Target, the bacterial SsrA-binding protein: MKVIATNKRAYFDYEILETYEAGLELFGFEVKSIKTGHANLGGSFIVIQAKTAGSPEAWLLNAHIPPYQPKNTPASFDPYRTRRLLLHKSEIRELIGKSAQKGLTLVPLRVYNKGARIKIEFGLSRHKKKEDKRETIKERETKREIDRYK

Starting minibinder, 74 residues: SMDEAEFKRLAKAFAELLKKRGVESPALKGEGFGFSEDPEEAMKQVQEILVDNPNLQAEARKAAREFMEFLARQ

A model of the two together, with the target as the first chain:
């Protein structure tokens, strides 16, 4: 396994509750770009699209993967394009329930080579909205407990 | 506390690009653009729009990215 990109900010900003691994549906020029070390996961997310009819799908949003050789790619290619995750349908259905819980989100953690395949690790995560705001959150929790007993 | 002026600027920029393209969403109704003031809920609204509209042009996608980056810092 060779790690290509790590979402360092995610580990700082989120409490990672569970981790999962998926494939990515990529163009050949994206695969080559990743294998030469070019991917940025900062600010990216994974979203489950629950459908009224048909199978649910999982998507990688806002990840940056530039084309390996821009001259050999369509002019309309967007390096931030939405990309399909390759997961078993049963895994997607499990994630629907878990990721729908208030305060939880799916955040990409790492992209890596695993054999001949590109894989992405992501986490069921809770935002640490209390970290730089630890003092404020502590004050709010203290005030709420006091008000409850008044 | 959240910078309300920056929230409104980013939400408006994204919403206007979406309306220009005829994208329909509960978040685009009315003059207030309908995004939640709760950053976590606003983030989910943006994410849903992006998933539901995979062929958004790069300009609209960039506006969404800037808005999501702001929301994630809250």
């Amino acid at each position: 396994m060779k790690v290509i990109a790590t979402n360092k900010r995610a580990y700082f900003d989120y409490e990672i509750l569970e981790t999962y691994e998926a494939g990515l549906e990529l163009f050949g020029f994206e695969v080559k770009s990743i294998k030469t070390g070019h991917a940025n996961l900062g600010g990216s997310f994974i979203v489950i699209q629950a459908k009224t009819a048909g199978s649910p799908e999982a998507w990688l949003l806002n990840a940056h993967i530039p084309p390996y050789q821009p001259k050999n790619t369509p002019a309309s290619f967007d390096p931030y394009r939405t990309r399909r995750l390759l997961l078993h349908k049963s895994e997607i259905r499990e994630l629907i329930g878990k990721s729908a819980q208030k305060g939880l989100t799916l955040v990409p953690l790492r992209v890596y080579n695993k054999g001949a395949r590109i894989k992405i690790e992501f986490g069921l995560s809770r935002h640490k909205k209390k970290e730089d705001k630890r003092e404020t959150i502590k004050e709010r929790e203290t005030k709420r407990e006091i008000d409850r007993y008044k | 506390s959240m910078d309300e002026a920056e929230f409104k600027r980013l939400a408006k920029a994204f919403a206007e690009l979406l309306k220009k393209r005829g994208v329909e969403s509960p978040a685009l109704k009315g003059e207030g653009f309908g995004f939640s003031e709760d950053p976590e809920e606003a983030m989910k609204q943006v994410q849903e729009i992006l998933v539901d509209n995979p062929n958004l042009q790069a300009e609209a996608r960039k506006a969404a990215r800037e808005f999501m980056e702001f929301l994630a810092r809250q």

The site centres on target strands carrying Phe45, Val47, Gln49, Trp59 and Leu61, flanked by Asn62, the Asp78 to Thr82 loop and His127. The binder meets it with helices 2 and 3. All structures and outcomes here come from computation, with no experiment behind them. Every swap is in the binder, and each variant is compared with the baseline, the best design so far.

## Variant 1

What follows from p.Asp52Pro in helix 2 and p.Arg73Phe in helix 3?

Prediction: A large loss, with no reliable binding mode. Asp52 hydrogen-bonds to target Gln49, while Arg73 has no lasting partner. Proline cannot supply that side-chain bond and may distort the helix.

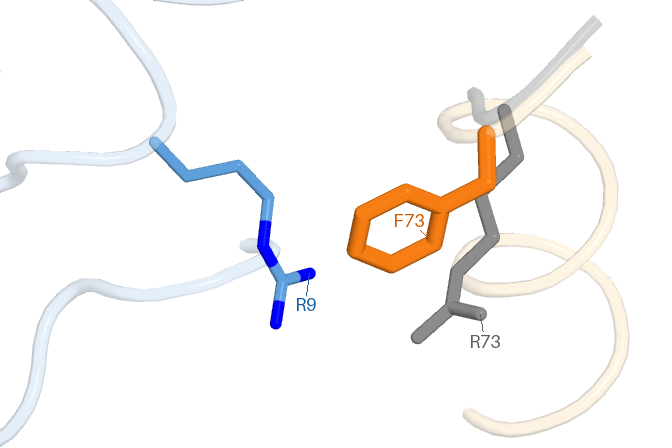
p.Arg73Phe near target Arg9, with old side chains gray, new ones orange and target residues blue throughout the close-ups. In every panel, a dashed line is a polar contact in that particular model; the text counts only contacts that most of the models share.

## Variant 2

How do p.Arg61Met in helix 3 and p.Gln74Asn at the C-terminus fare?

Prediction: They underperform badly in silico. Binder Arg61 forms a salt bridge with target Asp78, hydrogen-bonds to Thr82 and rests against Tyr80 and Arg81. Uncharged methionine only grazes Asp78 and Tyr80, which may explain why the binder shifts. Asn74 merely brushes target Lys133.

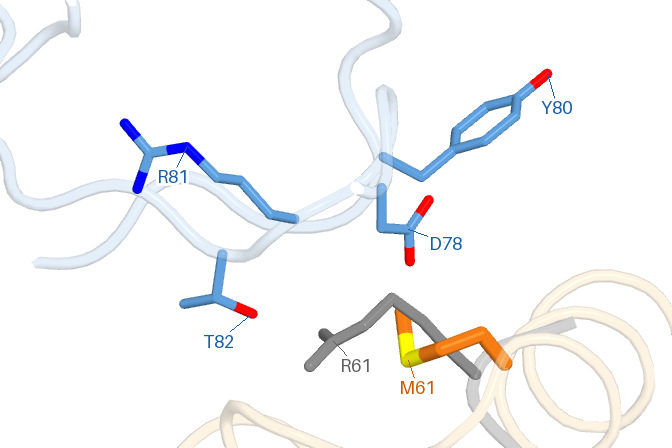
p.Arg61Met with target Asp78, Tyr80, Arg81 and Thr82.

## Variant 3

What about p.Lys44Arg and p.Gln47Tyr, both in helix 2?

Prediction: A steep loss, and the binder's placement becomes uncertain. Lys44 only skims the target, but binder Gln47 fits against target Phe45, Val47 and Leu61, where a rigid ring may sit poorly.

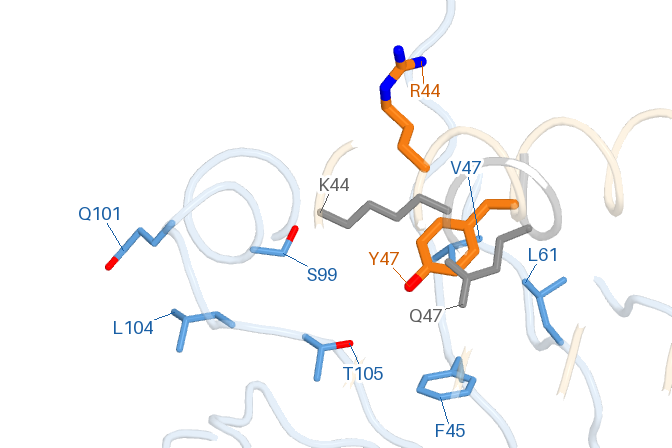
p.Gln47Tyr and p.Lys44Arg with target Phe45, Val47, Leu61 and Gln101.

## Variant 4

How does the binder take p.Leu50Glu in helix 2 with p.Arg65His in helix 3?

Prediction: It underperforms severely in silico, finding no dependable position. Glutamate puts a charge where Leu50 meets hydrophobic target Leu61, and histidine lacks the reach of Arg65, which lies against target Asn62 and Tyr80. Either could be responsible.

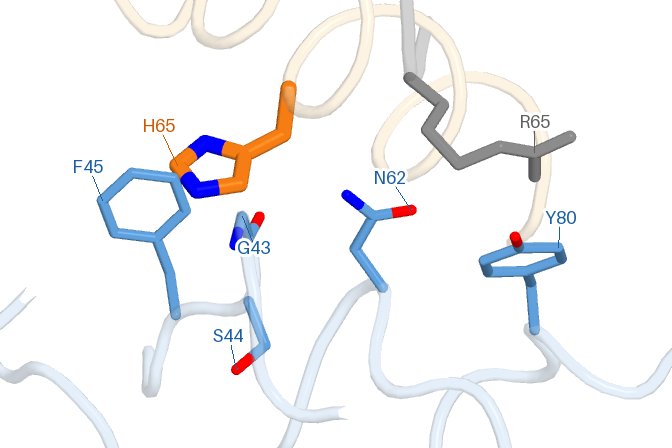
p.Arg65His, overlaid on the baseline pose, with target Asn62 and Tyr80.

## Variant 5

What comes of p.Glu40Arg and p.Lys44Leu in helix 2?

Prediction: The loss is large. Glu40 grazes target Gly103, His127 and Lys129, and Lys44 grazes Ser99, Gln101 and Leu104. Afterwards only a faint touch from Arg40 to His127 remains. Such light contacts hardly explain the result, though positive charge near Lys129 may be unfavorable.

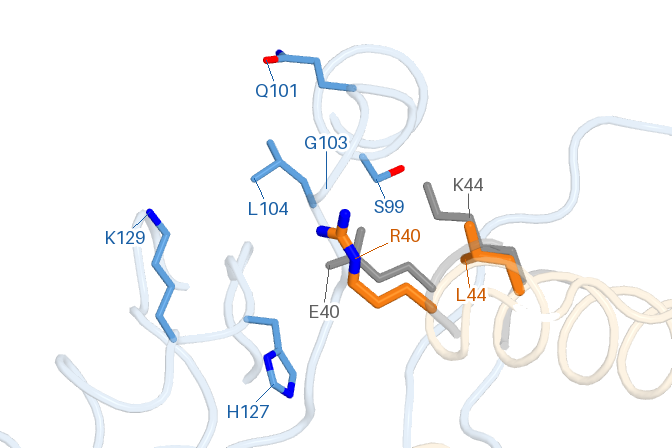
p.Glu40Arg and p.Lys44Leu with target Gln101, Leu104, His127 and Lys129.

## Variant 6

Where do p.Gln47Phe in helix 2 and p.Arg73Val in helix 3 leave the design?

Prediction: Far behind the baseline in silico. Phenylalanine keeps glutamine's target partners, Phe45, Val47 and Leu61, Val73 brushes target His127 and Lys129, and binder Glu40 gains target Lys102. The contacts leave this loss unexplained.

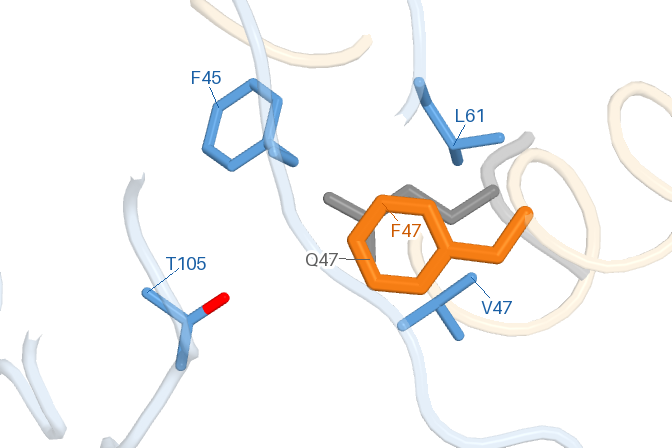
p.Gln47Phe with target Phe45, Val47, Leu61 and Thr105.

## Variant 7

What happens with p.Arg61Tyr and p.Arg65Glu in helix 3?

Prediction: A heavy loss, with no trustworthy complex. Tyrosine cannot form the salt bridge to target Asp78, and glutamate replaces the long chain against target Asn62 and Tyr80 with a shorter, acidic one. Both plausibly hurt.

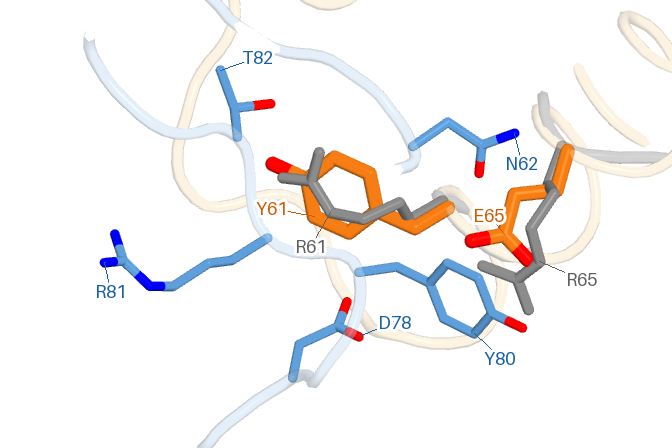
p.Arg61Tyr and p.Arg65Glu, overlaid on the baseline pose, with target Asn62, Asp78 and Tyr80.

## Variant 8

How do p.Met43Tyr in helix 2 and p.Arg65Leu in helix 3 compare?

Prediction: This pair greatly underperforms in silico, and its docking is unresolved. Tyrosine may be too bulky where Met43 meets target Phe45, and leucine may be too short to replace arginine against target Asn62 and Tyr80.

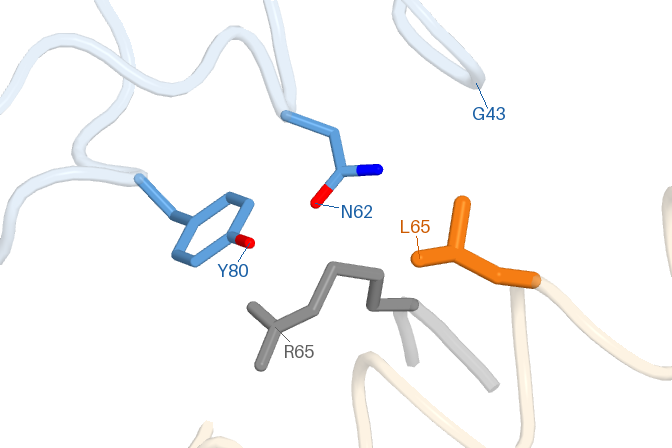
p.Arg65Leu with target Gly43, Asn62 and Tyr80.

## Variant 9

What is the effect of p.Leu50Tyr in helix 2 plus p.Ala58Gln in helix 3?

Prediction: A large loss. Tyr50 still meets target Leu61, and Gln58, like alanine, just grazes target Asp78. However, binder Val51 loses its hold on Leu61, suggesting that larger side chains disturb the fit.

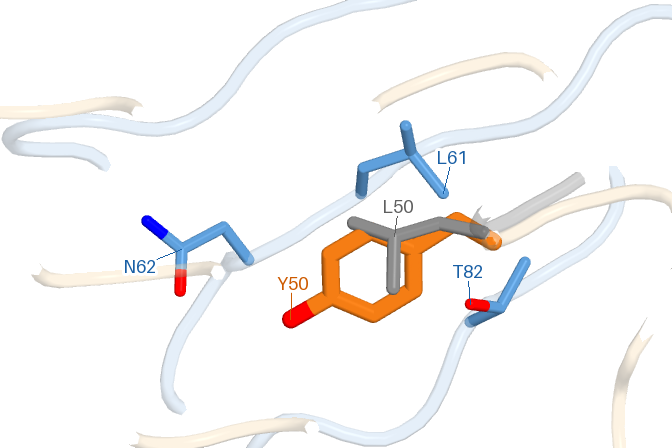
p.Leu50Tyr with target Leu61, Asn62 and Thr82.

## Variant 10

What do p.Val51Ala in helix 2 and p.Ala72Trp in helix 3 bring?

Prediction: The variant underperforms by a wide margin in silico. Val51 touches target Val47, Gln49, Trp59 and Leu61, whereas the smaller alanine keeps only Val47. Trp72 trades a backbone hydrogen bond to target His127 for contacts with Arg9, Tyr14 and Gly43. The binder shifts, and its new contacts apparently fail to offset losses such as the Asp52 bond to target Gln49.

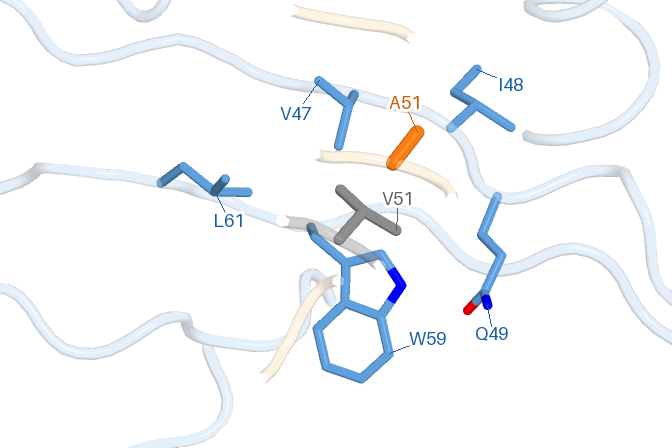
p.Val51Ala with target Val47, Gln49, Trp59 and Leu61.

## Variant 11

How does helix 2 respond to p.Met43Ile and p.Lys44Gln?

Prediction: With a clear loss. Ile43 leaves target Phe45 and only skims Tyr14 and His127, while Gln44 has no stable partner. Binder Leu50 picks up Phe45, but contacts with target Gln49, Trp59 and Leu61 drop away. Isoleucine's branching near the backbone may fit poorly.

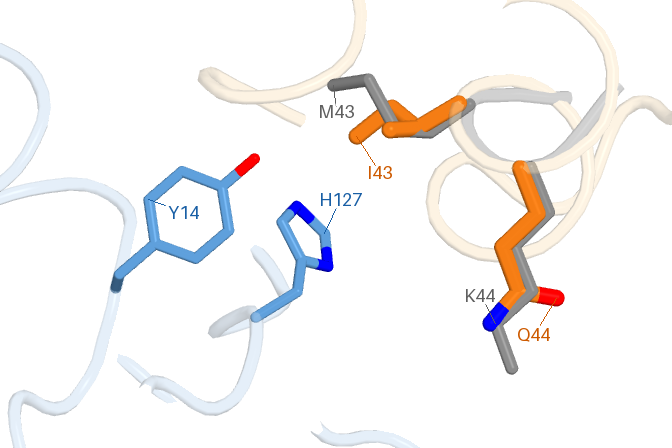
p.Lys44Gln and p.Met43Ile, with the old binder overlaid on the new pose, near target Tyr14 and His127.

## Variant 12

What follows from p.Met43Leu in helix 2 and p.Ala58Pro in helix 3?

Prediction: The pair outperforms the baseline in silico and replaces it. Leucine keeps methionine's contact with target Phe45, and proline still only grazes target Asp78. These contacts do not explain the gain, though less flexible residues might steady the fit.

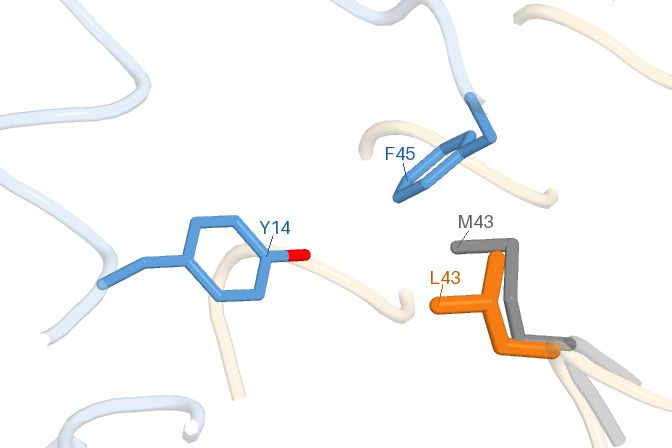
p.Met43Leu with target Tyr14 and Phe45.

## Variant 13

How do p.Leu17Gln in helix 1 and p.Pro54Val, in the loop after helix 2, fare?

Prediction: A gain, and both swaps join the baseline. Position 17 stays off the target. Pro54 has no lasting contact, but valine nestles against target Trp59 and Thr82. Binder Val51 adds a backbone hydrogen bond to target Gln49, and Pro58 settles against target Asp78. The new hydrophobic contact probably helps, although it is not tested alone.

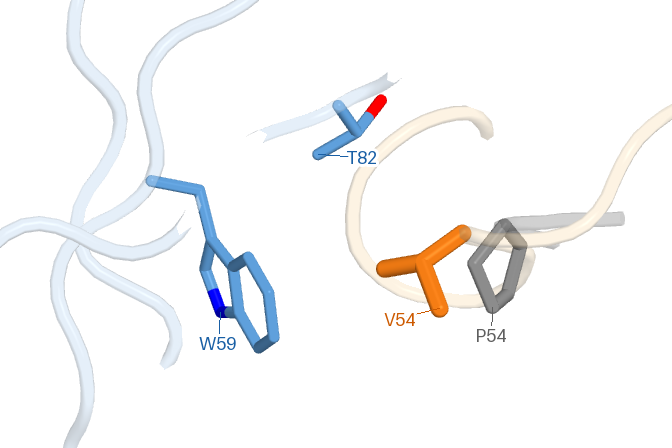
p.Pro54Val with target Trp59 and Thr82.

## Variant 14

What about p.Glu40Asp and p.Val51Met in helix 2?

Prediction: A large loss. Asp40 only brushes target Gly103. Methionine keeps valine's partners but lacks the backbone bond to target Gln49, and binder Val54 and Pro58 lose their packing. The longer side chain may push this region away.

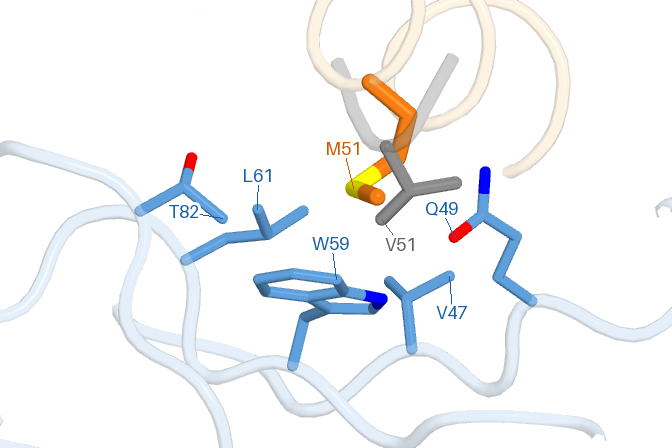
p.Val51Met with target Val47, Gln49, Trp59 and Leu61.

## Variant 15

What comes of p.Glu48Leu in helix 2 and p.Glu59Asp in helix 3?

Prediction: A near tie, so the baseline stays. Neither position holds a target contact before or after.

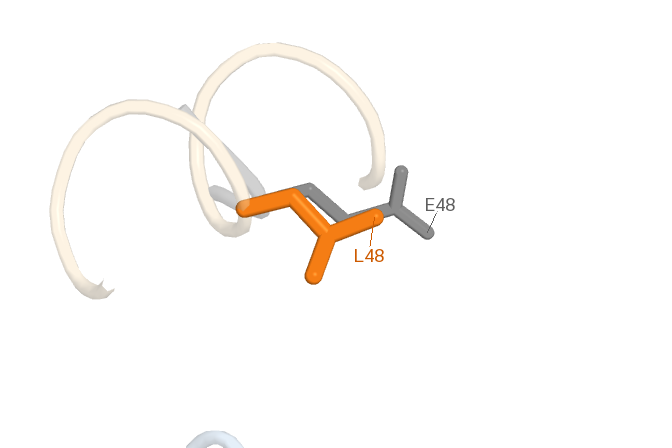
p.Glu48Leu, with no target residue close enough to draw.

## Variant 16

How do the loop swaps p.Gly22Lys and p.Glu37Met compare?

Prediction: They roughly match the baseline in silico and are not kept. Old and new residues alike stay clear of the target.

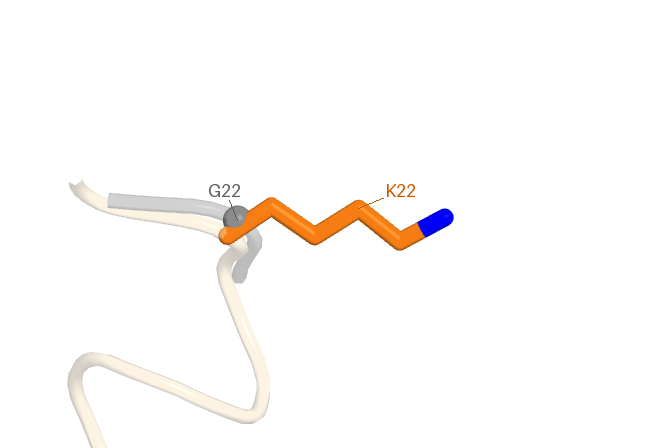
p.Gly22Lys, with no target residue nearby.

## Variant 17

What happens with p.Glu40Gly in helix 2 and the loop swap p.Val54Ile?

Prediction: The variant underperforms in silico. Ile54 keeps target Trp59 and Thr82 and adds a backbone bond to Thr82, while Gly40 only skims target His127. Despite new contacts nearby, binder Gln47 loses target Leu61, and Val51 loses both Trp59 and Leu61. Gains at the rim seem not to repay losses at the centre.

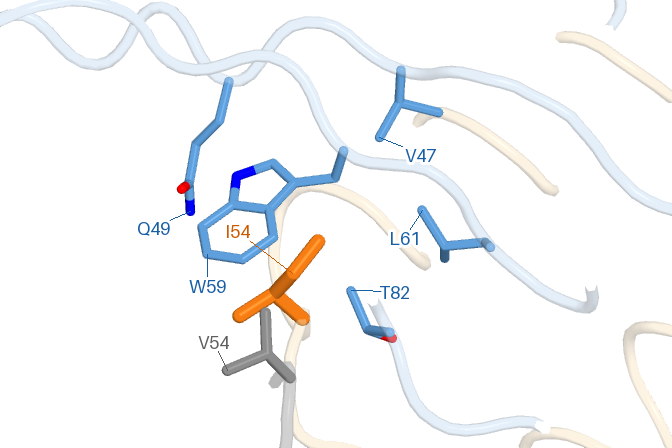
p.Val54Ile with target Trp59, Leu61 and Thr82.

## Variant 18

What do the loop swaps p.Phe33Gly and p.Asn55Asp do?

Prediction: Little changes, and neither is carried forward. Both positions lack steady target contacts throughout.

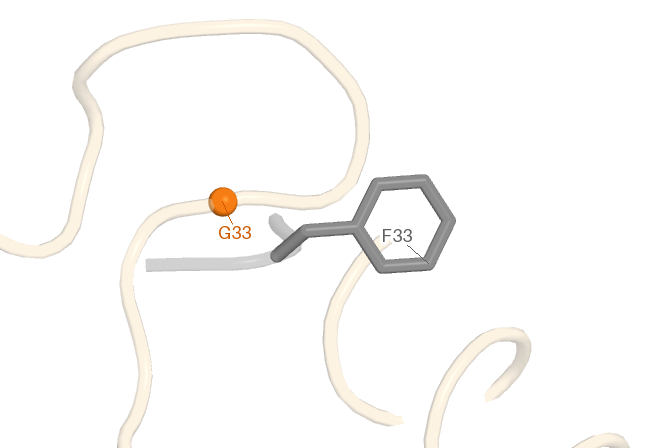
p.Phe33Gly, with no target residue in range.

## Variant 19

Where does the loop swap p.Lys29Glu lead when paired with p.Glu48Leu in helix 2?

Prediction: To about the same result, leaving the baseline in place. Position 29 stays off the target, and Leu48 gains only a glancing touch on target Val47.

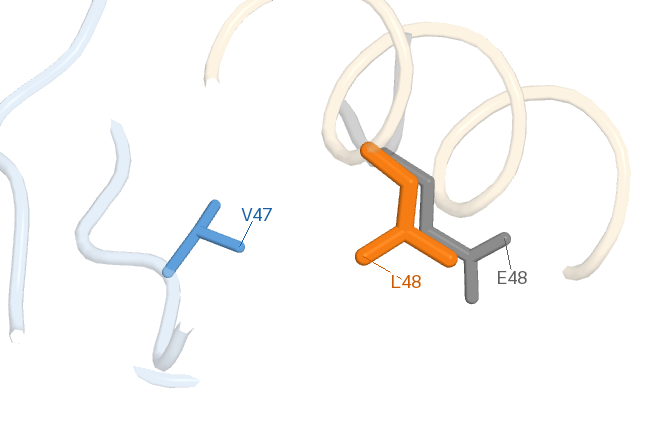
p.Glu48Leu with target Val47.

## What the target wants

The best design overall is variant 13, carrying p.Leu17Gln, p.Met43Leu, p.Pro54Val and p.Ala58Pro. It outperforms the start in silico, with a confidently modelled interface.

Final sequence: SMDEAEFKRLAKAFAEQLKKRGVESPALKGEGFGFSEDPEEALKQVQEILVDNVNLQPEARKAAREFMEFLARQ

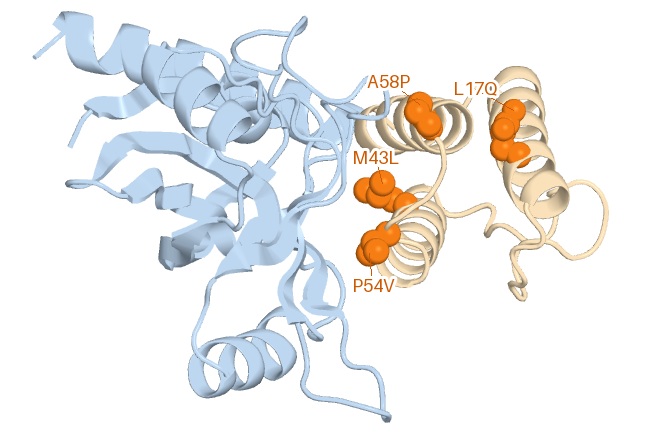
The final complex, with the target pale blue, the binder pale orange and changed side chains as orange spheres.

Because swaps come in pairs, preferences at single positions are inferences. The predictions favor modest aliphatic side chains over the target's strands: binder Leu43 on target Phe45, Leu50 on Leu61, Val51 among Val47, Gln49, Trp59 and Leu61, and Val54 on Trp59 and Thr82. Flexible binder Gln47 suits the same patch.

In helix 3 they favor long, basic side chains, with Arg61 bridging to target Asp78 and Arg65 lying against target Asn62 and Tyr80. Binder Pro58 rests on target Asp78, Met68 meets Asn62, and small Ala72 bonds to His127 through its backbone.

The predictions argue against aromatic rings at binder positions 43, 47, 50 and 72, resizing Val51, placing proline at 52 or replacing either interface arginine. Every variant altering Glu40 or Lys44 also shows a predicted loss, so even these light contacts seem worth keeping.